Biochemist: The target is a bacterial CsbD-like domain-containing protein, with this sequence: MNQSQIAGKWKEIKGEIRKAWGDLTDDQLEQTKGNMESISGLIQQKFGLTKEQASAKLNSVYSKFDSAAESAKDSLRKSNERDRDNLN

The starting binder is a nanobody, numbered sequentially along its chain: QVQLQESGGGLVQAGGSLRLSCAASGSISKILSTDWDRQAPGKQRELVATILSSGSTGYADSVKGRFTISRDNAKNTVYLQMNSLKPEDTAVYYCNALIKDSDGTYKVYWGQGTQVTVSS

In silico complex, binder last:
């Protein structure tokens, strides 16, 4: 997922982060504004992780939403943009 | 305090199947997420599959439809069912998990790795 896709799904991603990683507050997550670096920094500080560890664990969360994006694509699909998004 | 132990690797012919296991033991309060990564010789380690404490799963595009991650909470064990194996899946497979210890400390733990070799 890219930054734009994360921003577009921020409420869902935030909910999953809270379920996966305990006691992060809504205020802490909202202050990130869905920004990938800010989310990573929050995870590093909260859980004592390195940048690499935090990135890896966030990529695990984002991978769920690639599957959810496929389902949402089916319900929102009205265009013929099949292959253009796969090249980004 | 906490240990992850992989098992189930081996040599298999292309098109075959293997099931890897990642058993967690020690002073565990909660397993927040478990990932399977793999690393082939001369390549960077890459995420293969993940399962979150919620039960939600995710996969790398290269393994979607062929691999399935699952969990047995009673045994603190995560499985990776690998079907339709290809020579390109040859790698050392590692599990890693973000775990809350019984002391309340969060930490990422790694297993030792298990070799998967897929012959053509």
């Amino acid at each position: 997922m890219n930054q734009s896709q994360i921003a577009g799904k921020w409420k869902e991603i935030k909910g999953e982060i809270r379920k996966a990683w305990g006691d992060l507050t809504d205020d802490q997550l909202e202050q990130t504004k869905g920004n990938m670096e800010s989310i990573s920094g929050l995870i590093q500080q909260k859980f004592g992780l390195t940048k690499e560890q935090a990135s890896a664990k966030l990529n695990s969360v984002y991978s769920k939403f690639d599957s959810a994006a496929e389902s949402a694509k089916d319900s929102l699909r009205k265009s013929n943009e099949r292959d253009r998004d796969n090249l980004n | 305090q906490v240990q992850l132990q992989e098992s189930g690797g081996g040599l298999v012919q292309a098109g075959g199947s293997l099931r890897l296991s990642c058993a967690a033991s020690g002073s565990i309060s909660k397993i927040l997420s478990t990932d399977w990564d793999r690393q082939a010789p001369g390549k960077q380690r890459e995420l293969v599959a993940t399962i979150l404490s919620s039960g939600s799963t995710g996969y790398a595009d290269s393994v979607k439809g062929r691999f399935t991650i699952s969990r047995d909470n009673a045994k603190n064990t995560v499985y990776l069912q690998m079907n339709s194996l290809k020579p390109e899946d040859t790698a050392v497979y590692y599990c890693n998990a973000l775990i809350k210890d019984s002391d309340g400390t969060y930490k990422v733990y790694w297993g030792q790795g298990t070799q998967v070799t897929v012959s053509s």

Where does it sit?

Structural biologist: On a largely helical site. All structures and binding effects here are computed, with no experimental measurement behind them. In the binder's CDR1, L32 rests against target A20 and W21, while S33 and D35 make polar contacts with target K57. CDR2 reaches target E16, S60 and K64, and CDR3 meets target W21, F47, L49, Q53 and K57.

Biochemist: What do L to V at position 32 and S to K at position 56 together do to the binder's affinity?

Structural biologist: They reduce predicted affinity. Originally L32 touches target A20 and W21, and S56 hydrogen-bonds to target K64. The mutant has no reliable pose. Repulsion between K56 and target K64 is plausible, but neither substitution can be singled out.

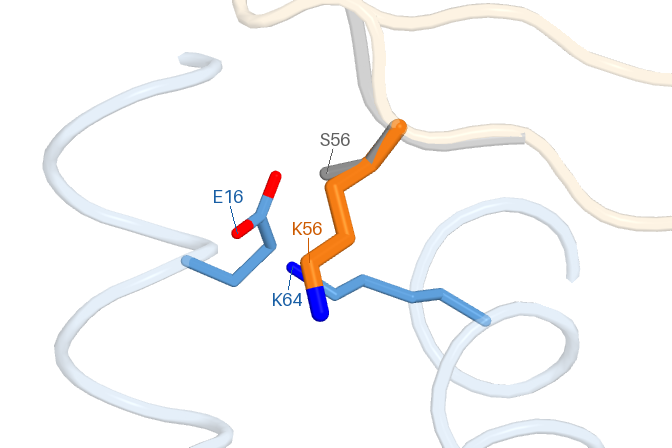
S to K at position 56, overlaid on the earlier pose, with the old side chain gray, the new orange, and target E16 and K64 blue. In every panel, a dashed line is a polar contact in that particular model; the text follows the consensus of the predictions, so the two can differ.

Biochemist: Is T to F at position 50 harmful or helpful to the complex?

Structural biologist: Harmful, by prediction. T50 lies against target S60, and the mutant cannot be placed with confidence. The ring may not fit this arrangement of the interface.

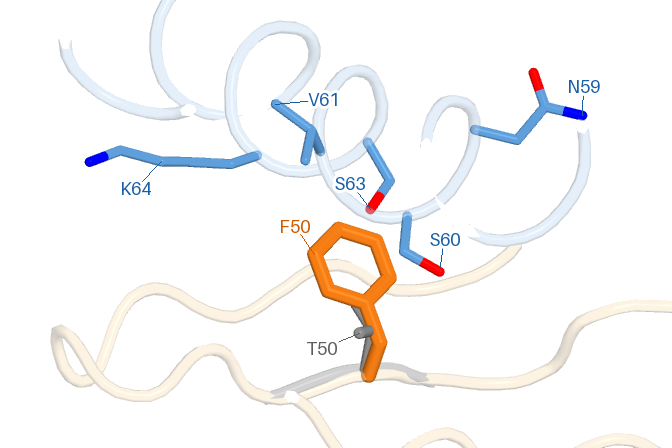
T to F at position 50, overlaid on the earlier pose near target S60, V61 and K64.

Biochemist: Does S to K at position 53 give the target a stronger partner?

Structural biologist: No, a roughly equivalent one is predicted. S53 only grazes target K19 and A20, so there may be little to lose, although the mutant's pose is uncertain. The starting design remains the baseline.

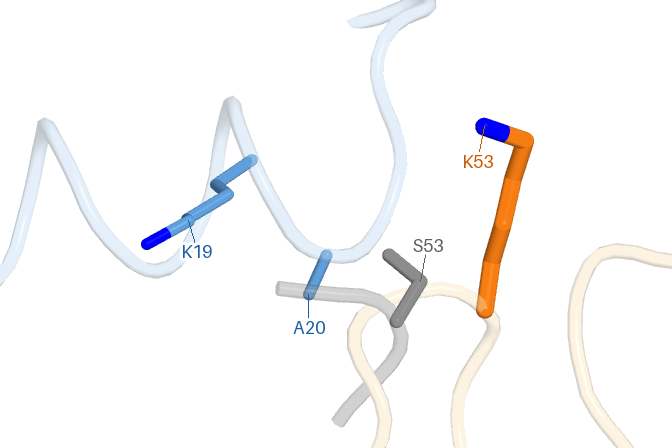
S to K at position 53, beside target K19 and A20.

Biochemist: Does S to T at position 54 loosen the binder's hold?

Structural biologist: No, the predicted hold becomes far firmer, and this is the new baseline. S54 hydrogen-bonds to target E16, whereas T54 nestles against target K19 and A20, probably helped by its extra methyl group. Elsewhere, binder L47 gains packing and a backbone hydrogen bond with target E52, and T50 meets target A56. Binder L32 leaves target W21, and S33 loses its hydrogen bond to target K57, so the benefit may reflect a wider resettling.

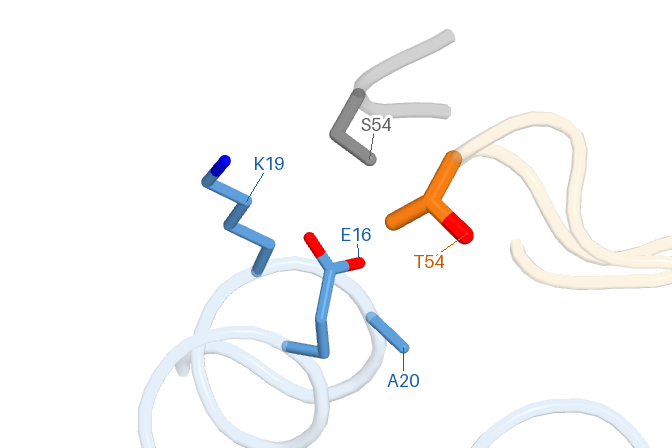
S to T at position 54, with target E16, K19 and A20.

Biochemist: With D to L at position 35 and G to P at position 58, is the mutant a poorer binder?

Structural biologist: Yes, far poorer in the predictions, with no dependable pose. D35 forms a salt bridge with target K57 that leucine cannot make. G58 merely brushes target S60, though proline could strain the backbone.

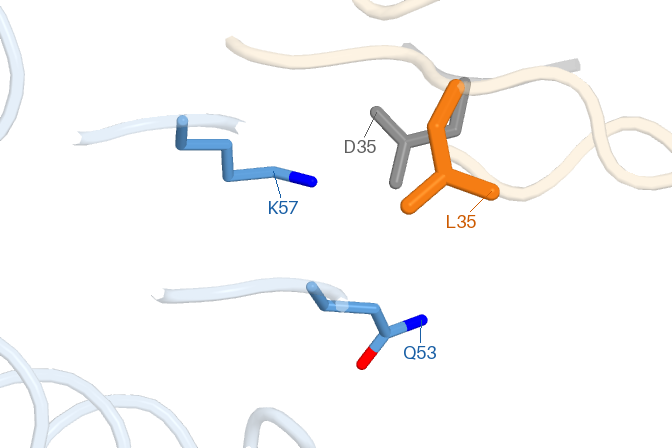
D to L at position 35, overlaid on the earlier pose near target Q53 and K57.

Biochemist: What does D to L at position 35 do to affinity alone?

Structural biologist: It sharply reduces predicted affinity, so the proline is not needed for a large loss. Again no clear pose emerges. The likely cause is that target K57 loses its negatively charged partner.

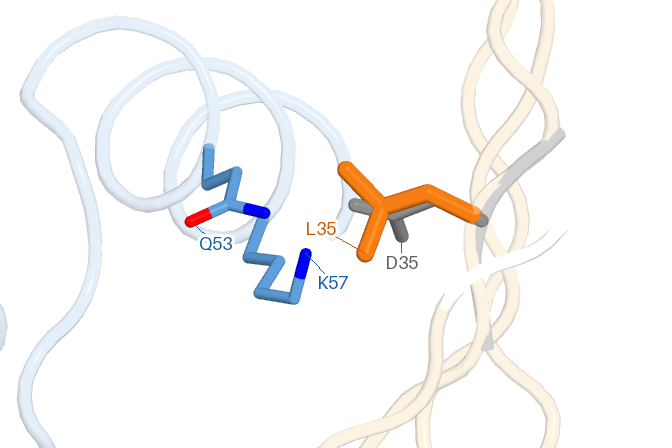
D to L at position 35 alone, overlaid on the earlier pose near target Q53 and K57.

Biochemist: Does T to Y at position 50 help or harm the complex?

Structural biologist: It is predicted to harm it greatly. T50 now sits against target A56, and the mutant's placement is unresolved. A bulky ring tipped with a hydroxyl may be hard to accommodate in this baseline.

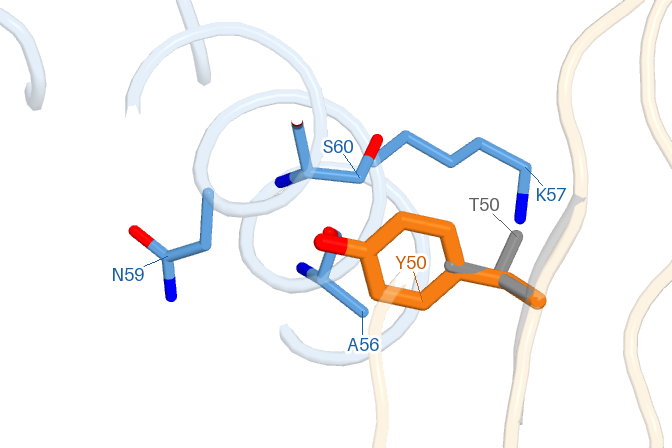
T to Y at position 50, overlaid on the earlier pose near target A56, K57 and S60.

Biochemist: Do L to V at position 32 and T to F at position 50 make a stronger partner?

Structural biologist: Yes, a stronger one is predicted, and both are carried forward. Where T50 touches target A56, F50 spreads across A56, K57 and S60. Baseline L32 contacts target F47, while V32 just skims A20 and W21. Binder K30 gains a hydrogen bond to the target K19 backbone, while L47 leaves target A56 and Y106 loses a hydrogen bond to target D23. Since F50 is unfavorable in the starting design, it may depend on V32, T54 or both.

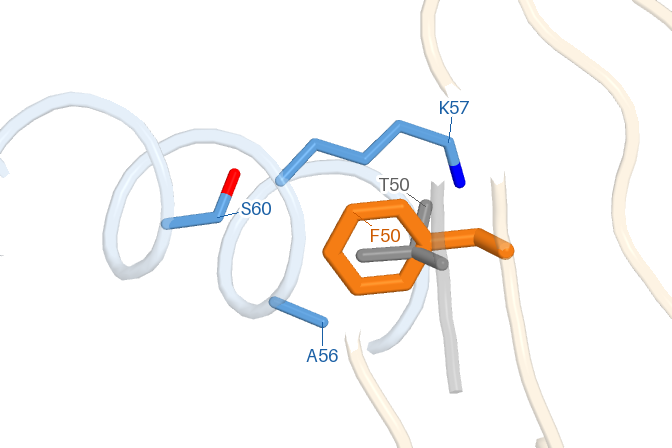
T to F at position 50, with target A56, K57 and S60.

Biochemist: Does K to D at position 30 weaken the hold?

Structural biologist: Yes, the modelled hold is reduced. K30 hydrogen-bonds to the backbone of target K19, whereas D30 makes no lasting contact. Aspartate is shorter and cannot donate to a backbone carbonyl, which probably explains the loss.

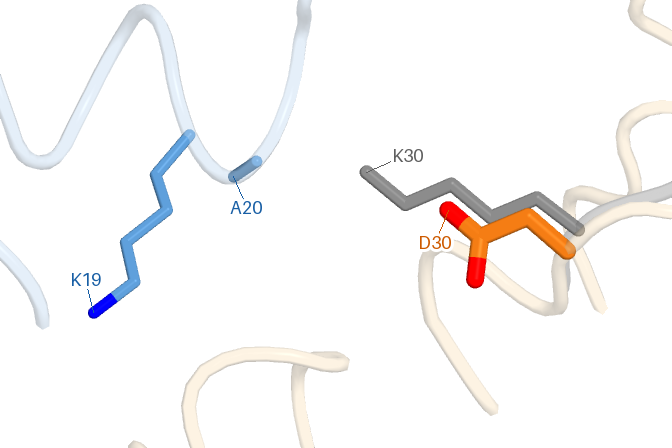
K to D at position 30, near target K19 and A20.

Biochemist: Do T to D at position 54 and V to N at position 108 make a poorer binder?

Structural biologist: Yes, a far poorer one is expected, and its pose is uncertain. T54 lies against target K19 and A20, while V108 in CDR3 lightly touches target F47, G48 and L49. Aspartate might repel nearby target E16, and asparagine might suit the nonpolar patch badly, but their effects are not separated.

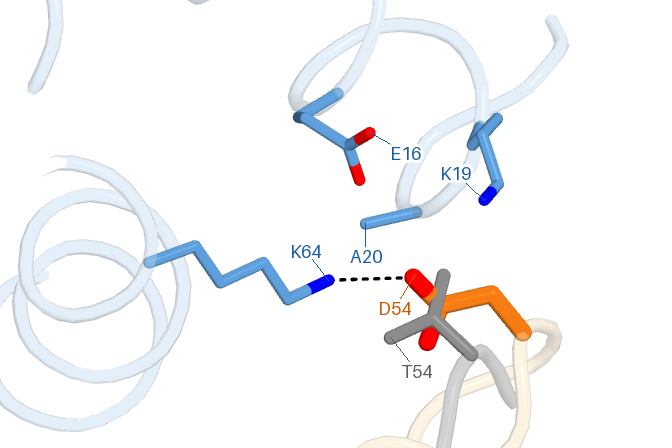
T to D at position 54, with target E16, K19, A20 and K64.

Biochemist: How does S to L at position 56 affect affinity?

Structural biologist: It raises predicted affinity and joins the baseline. S56 at this stage hydrogen-bonds to target S60. L56 instead presses against target V61 and K64, and binder T54 gains packing and a hydrogen bond with target E16. Leucine plausibly suits both the valine and the hydrocarbon stem of the lysine.

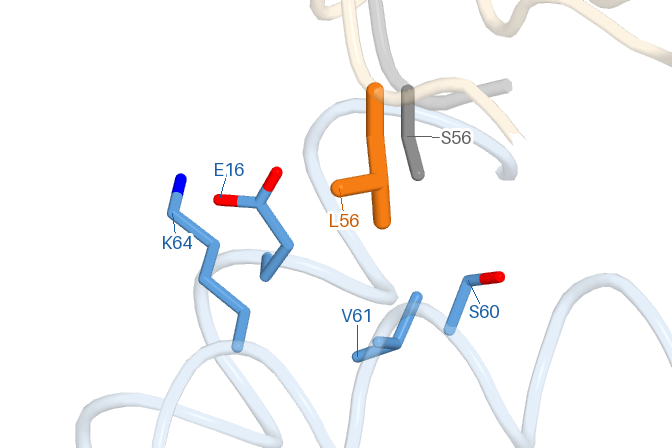
S to L at position 56, with target E16, S60, V61 and K64.

Biochemist: Is S to M at position 53 helpful or harmful?

Structural biologist: Harmful to the computed complex. Serine hardly reaches target K19 and A20. Methionine settles onto A20, but binder K30 loses its hydrogen bond to the target K19 backbone. The added packing apparently does not repay that loss.

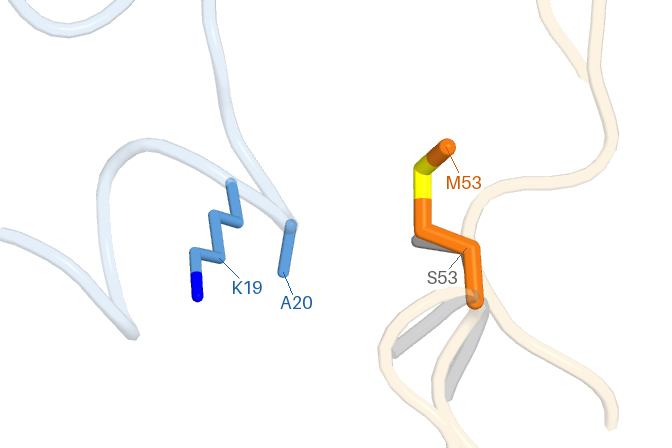
S to M at position 53, beside target K19 and A20.

Biochemist: Does F to L at position 50 give the target a stronger partner?

Structural biologist: No, a weaker one is predicted. Leucine keeps the contacts with target A56 and K57 but misses S60, and binder D35 loses a hydrogen bond to target Q53. The ring's reach seems to matter as well as its nonpolar character.

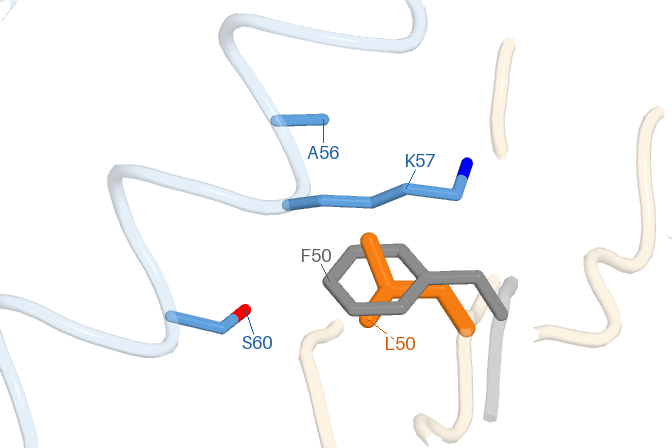
F to L at position 50, with target A56, K57 and S60.

Biochemist: Does L to Y at position 98 reduce the hold?

Structural biologist: Yes, the predicted hold falls steeply. Either side chain at this CDR3 position contacts target F47 and L49, but with tyrosine, binder D35 and N96 both lose hydrogen bonds to target Q53. The larger residue may push those polar partners out of alignment.

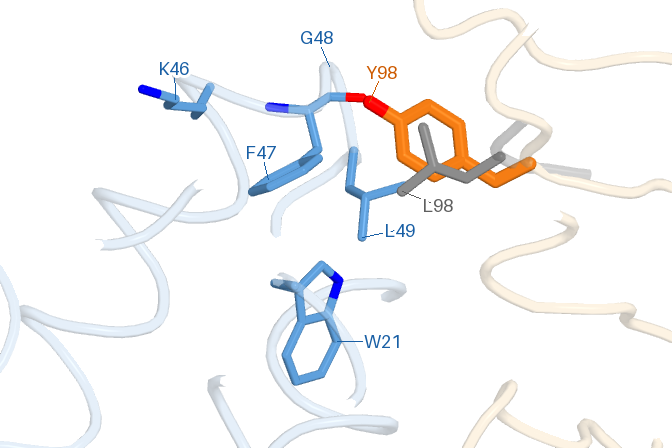
L to Y at position 98, with target W21, F47 and L49.

Biochemist: Is the mutant with L to W at position 52 a poorer binder?

Structural biologist: Yes, much poorer by prediction. L52 in CDR2 fits against target W21 and K57. The mutant has no trustworthy pose, so crowding by the much larger tryptophan is only an inference.

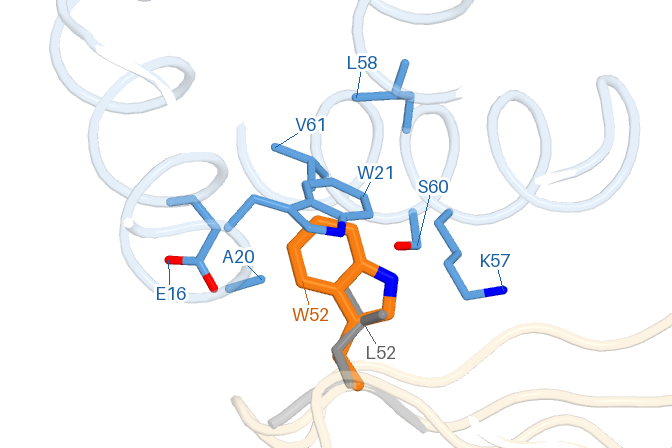
L to W at position 52, with target residues including A20, W21 and K57.

Biochemist: What happens to affinity with F to S at position 50 and Y to P at position 106?

Structural biologist: Computed affinity drops greatly, and the pose is unresolved. In the baseline, F50 covers target A56, K57 and S60, and Y106 leans on target D23 and F47. Removing both rings probably costs packing, and proline may distort CDR3, but the blame cannot be divided.

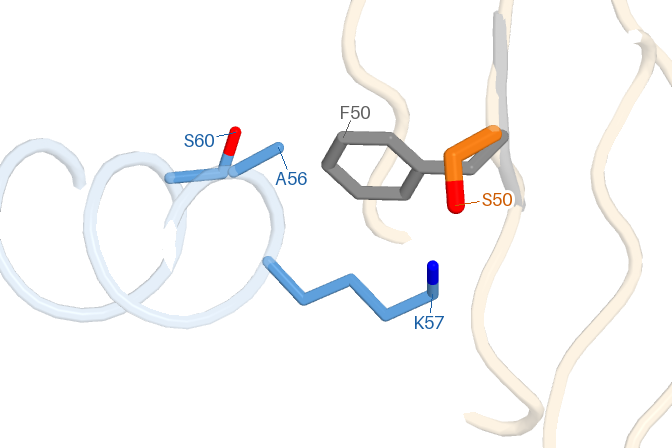
F to S at position 50, overlaid on the earlier pose near target A56, K57 and S60.

Biochemist: Are F to D at position 50 and G to T at position 58 harmful or helpful together?

Structural biologist: Very harmful in the predictions, leaving no reliable placement. Aspartate probably cannot replace the ring's packing over target A56, K57 and S60, despite the lysine's opposite charge. G58 has no persistent target contact, so the contacts say little about threonine's share.

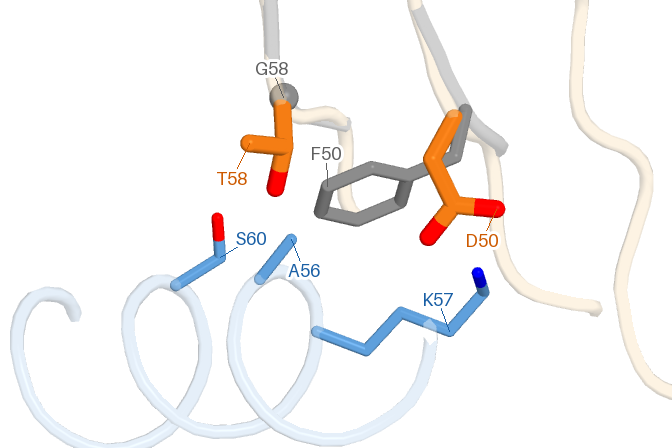
F to D at position 50 and G to T at position 58, overlaid on the earlier pose near target A56, K57 and S60.

Biochemist: Does F to V at position 50 make a stronger partner?

Structural biologist: No, a far weaker one is predicted. Valine retains target A56 and K57 but loses S60. Binder L47 gains contact with target A56, yet D35 loses its hydrogen bond to target Q53, L52 leaves target W21, and T54 stops packing against target E16. A small side chain here seems to unsettle the wider interface.

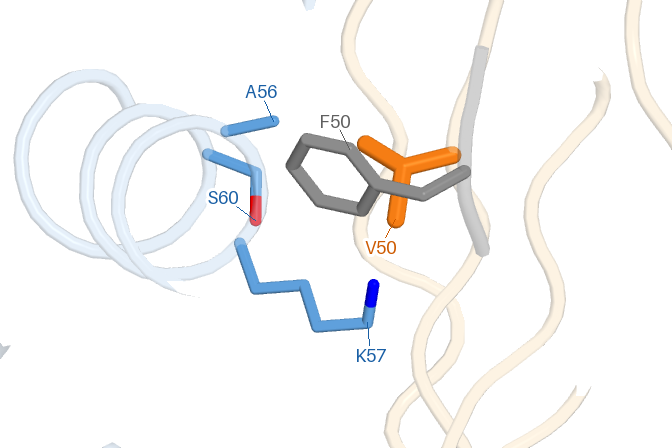
F to V at position 50, with target A56, K57 and S60.

Biochemist: Which design comes out best overall?

Structural biologist: The one combining L to V at position 32, T to F at position 50, S to T at position 54 and S to L at position 56. It is predicted to bind far better than the start, with a confidently modelled interface. Its sequence is: QVQLQESGGGLVQAGGSLRLSCAASGSISKIVSTDWDRQAPGKQRELVAFILSTGLTGYADSVKGRFTISRDNAKNTVYLQMNSLKPEDTAVYYCNALIKDSDGTYKVYWGQGTQVTVSS

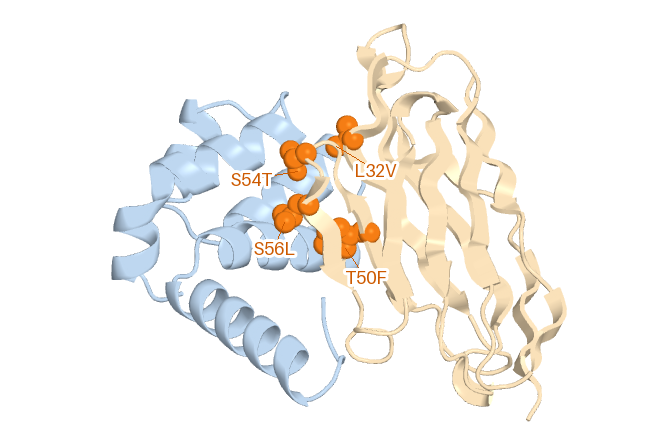
The whole final complex, with the target pale blue, the binder pale orange, and side chains that differ from the start as orange spheres.

Biochemist: What does this target want from a binder?

Structural biologist: The predictions favor closely fitted packing from CDR2: phenylalanine at position 50 across target A56, K57 and S60, leucine at 52 against W21 and K57, threonine at 54 beside E16, K19 and A20, and leucine at 56 against V61 and K64. The phenylalanine is favored with V32 and T54 present, but not in the starting design. In CDR3, nonpolar L98 and aromatic Y106 cover the patch around target F47.

They also favor keeping the polar anchors: acidic D35 for target K57 and Q53, N96 for target Q53, and the long hydrogen-bond donor K30 for the target backbone at K19 and A20. They argue against removing the charge at binder position 35, reversing it at 30, shrinking F50 once it fits, or putting bulky rings at 52 or 98. Above all, they caution against substitutions that keep or add local packing at the cost of neighboring hydrogen bonds to target Q53 or the K19 backbone.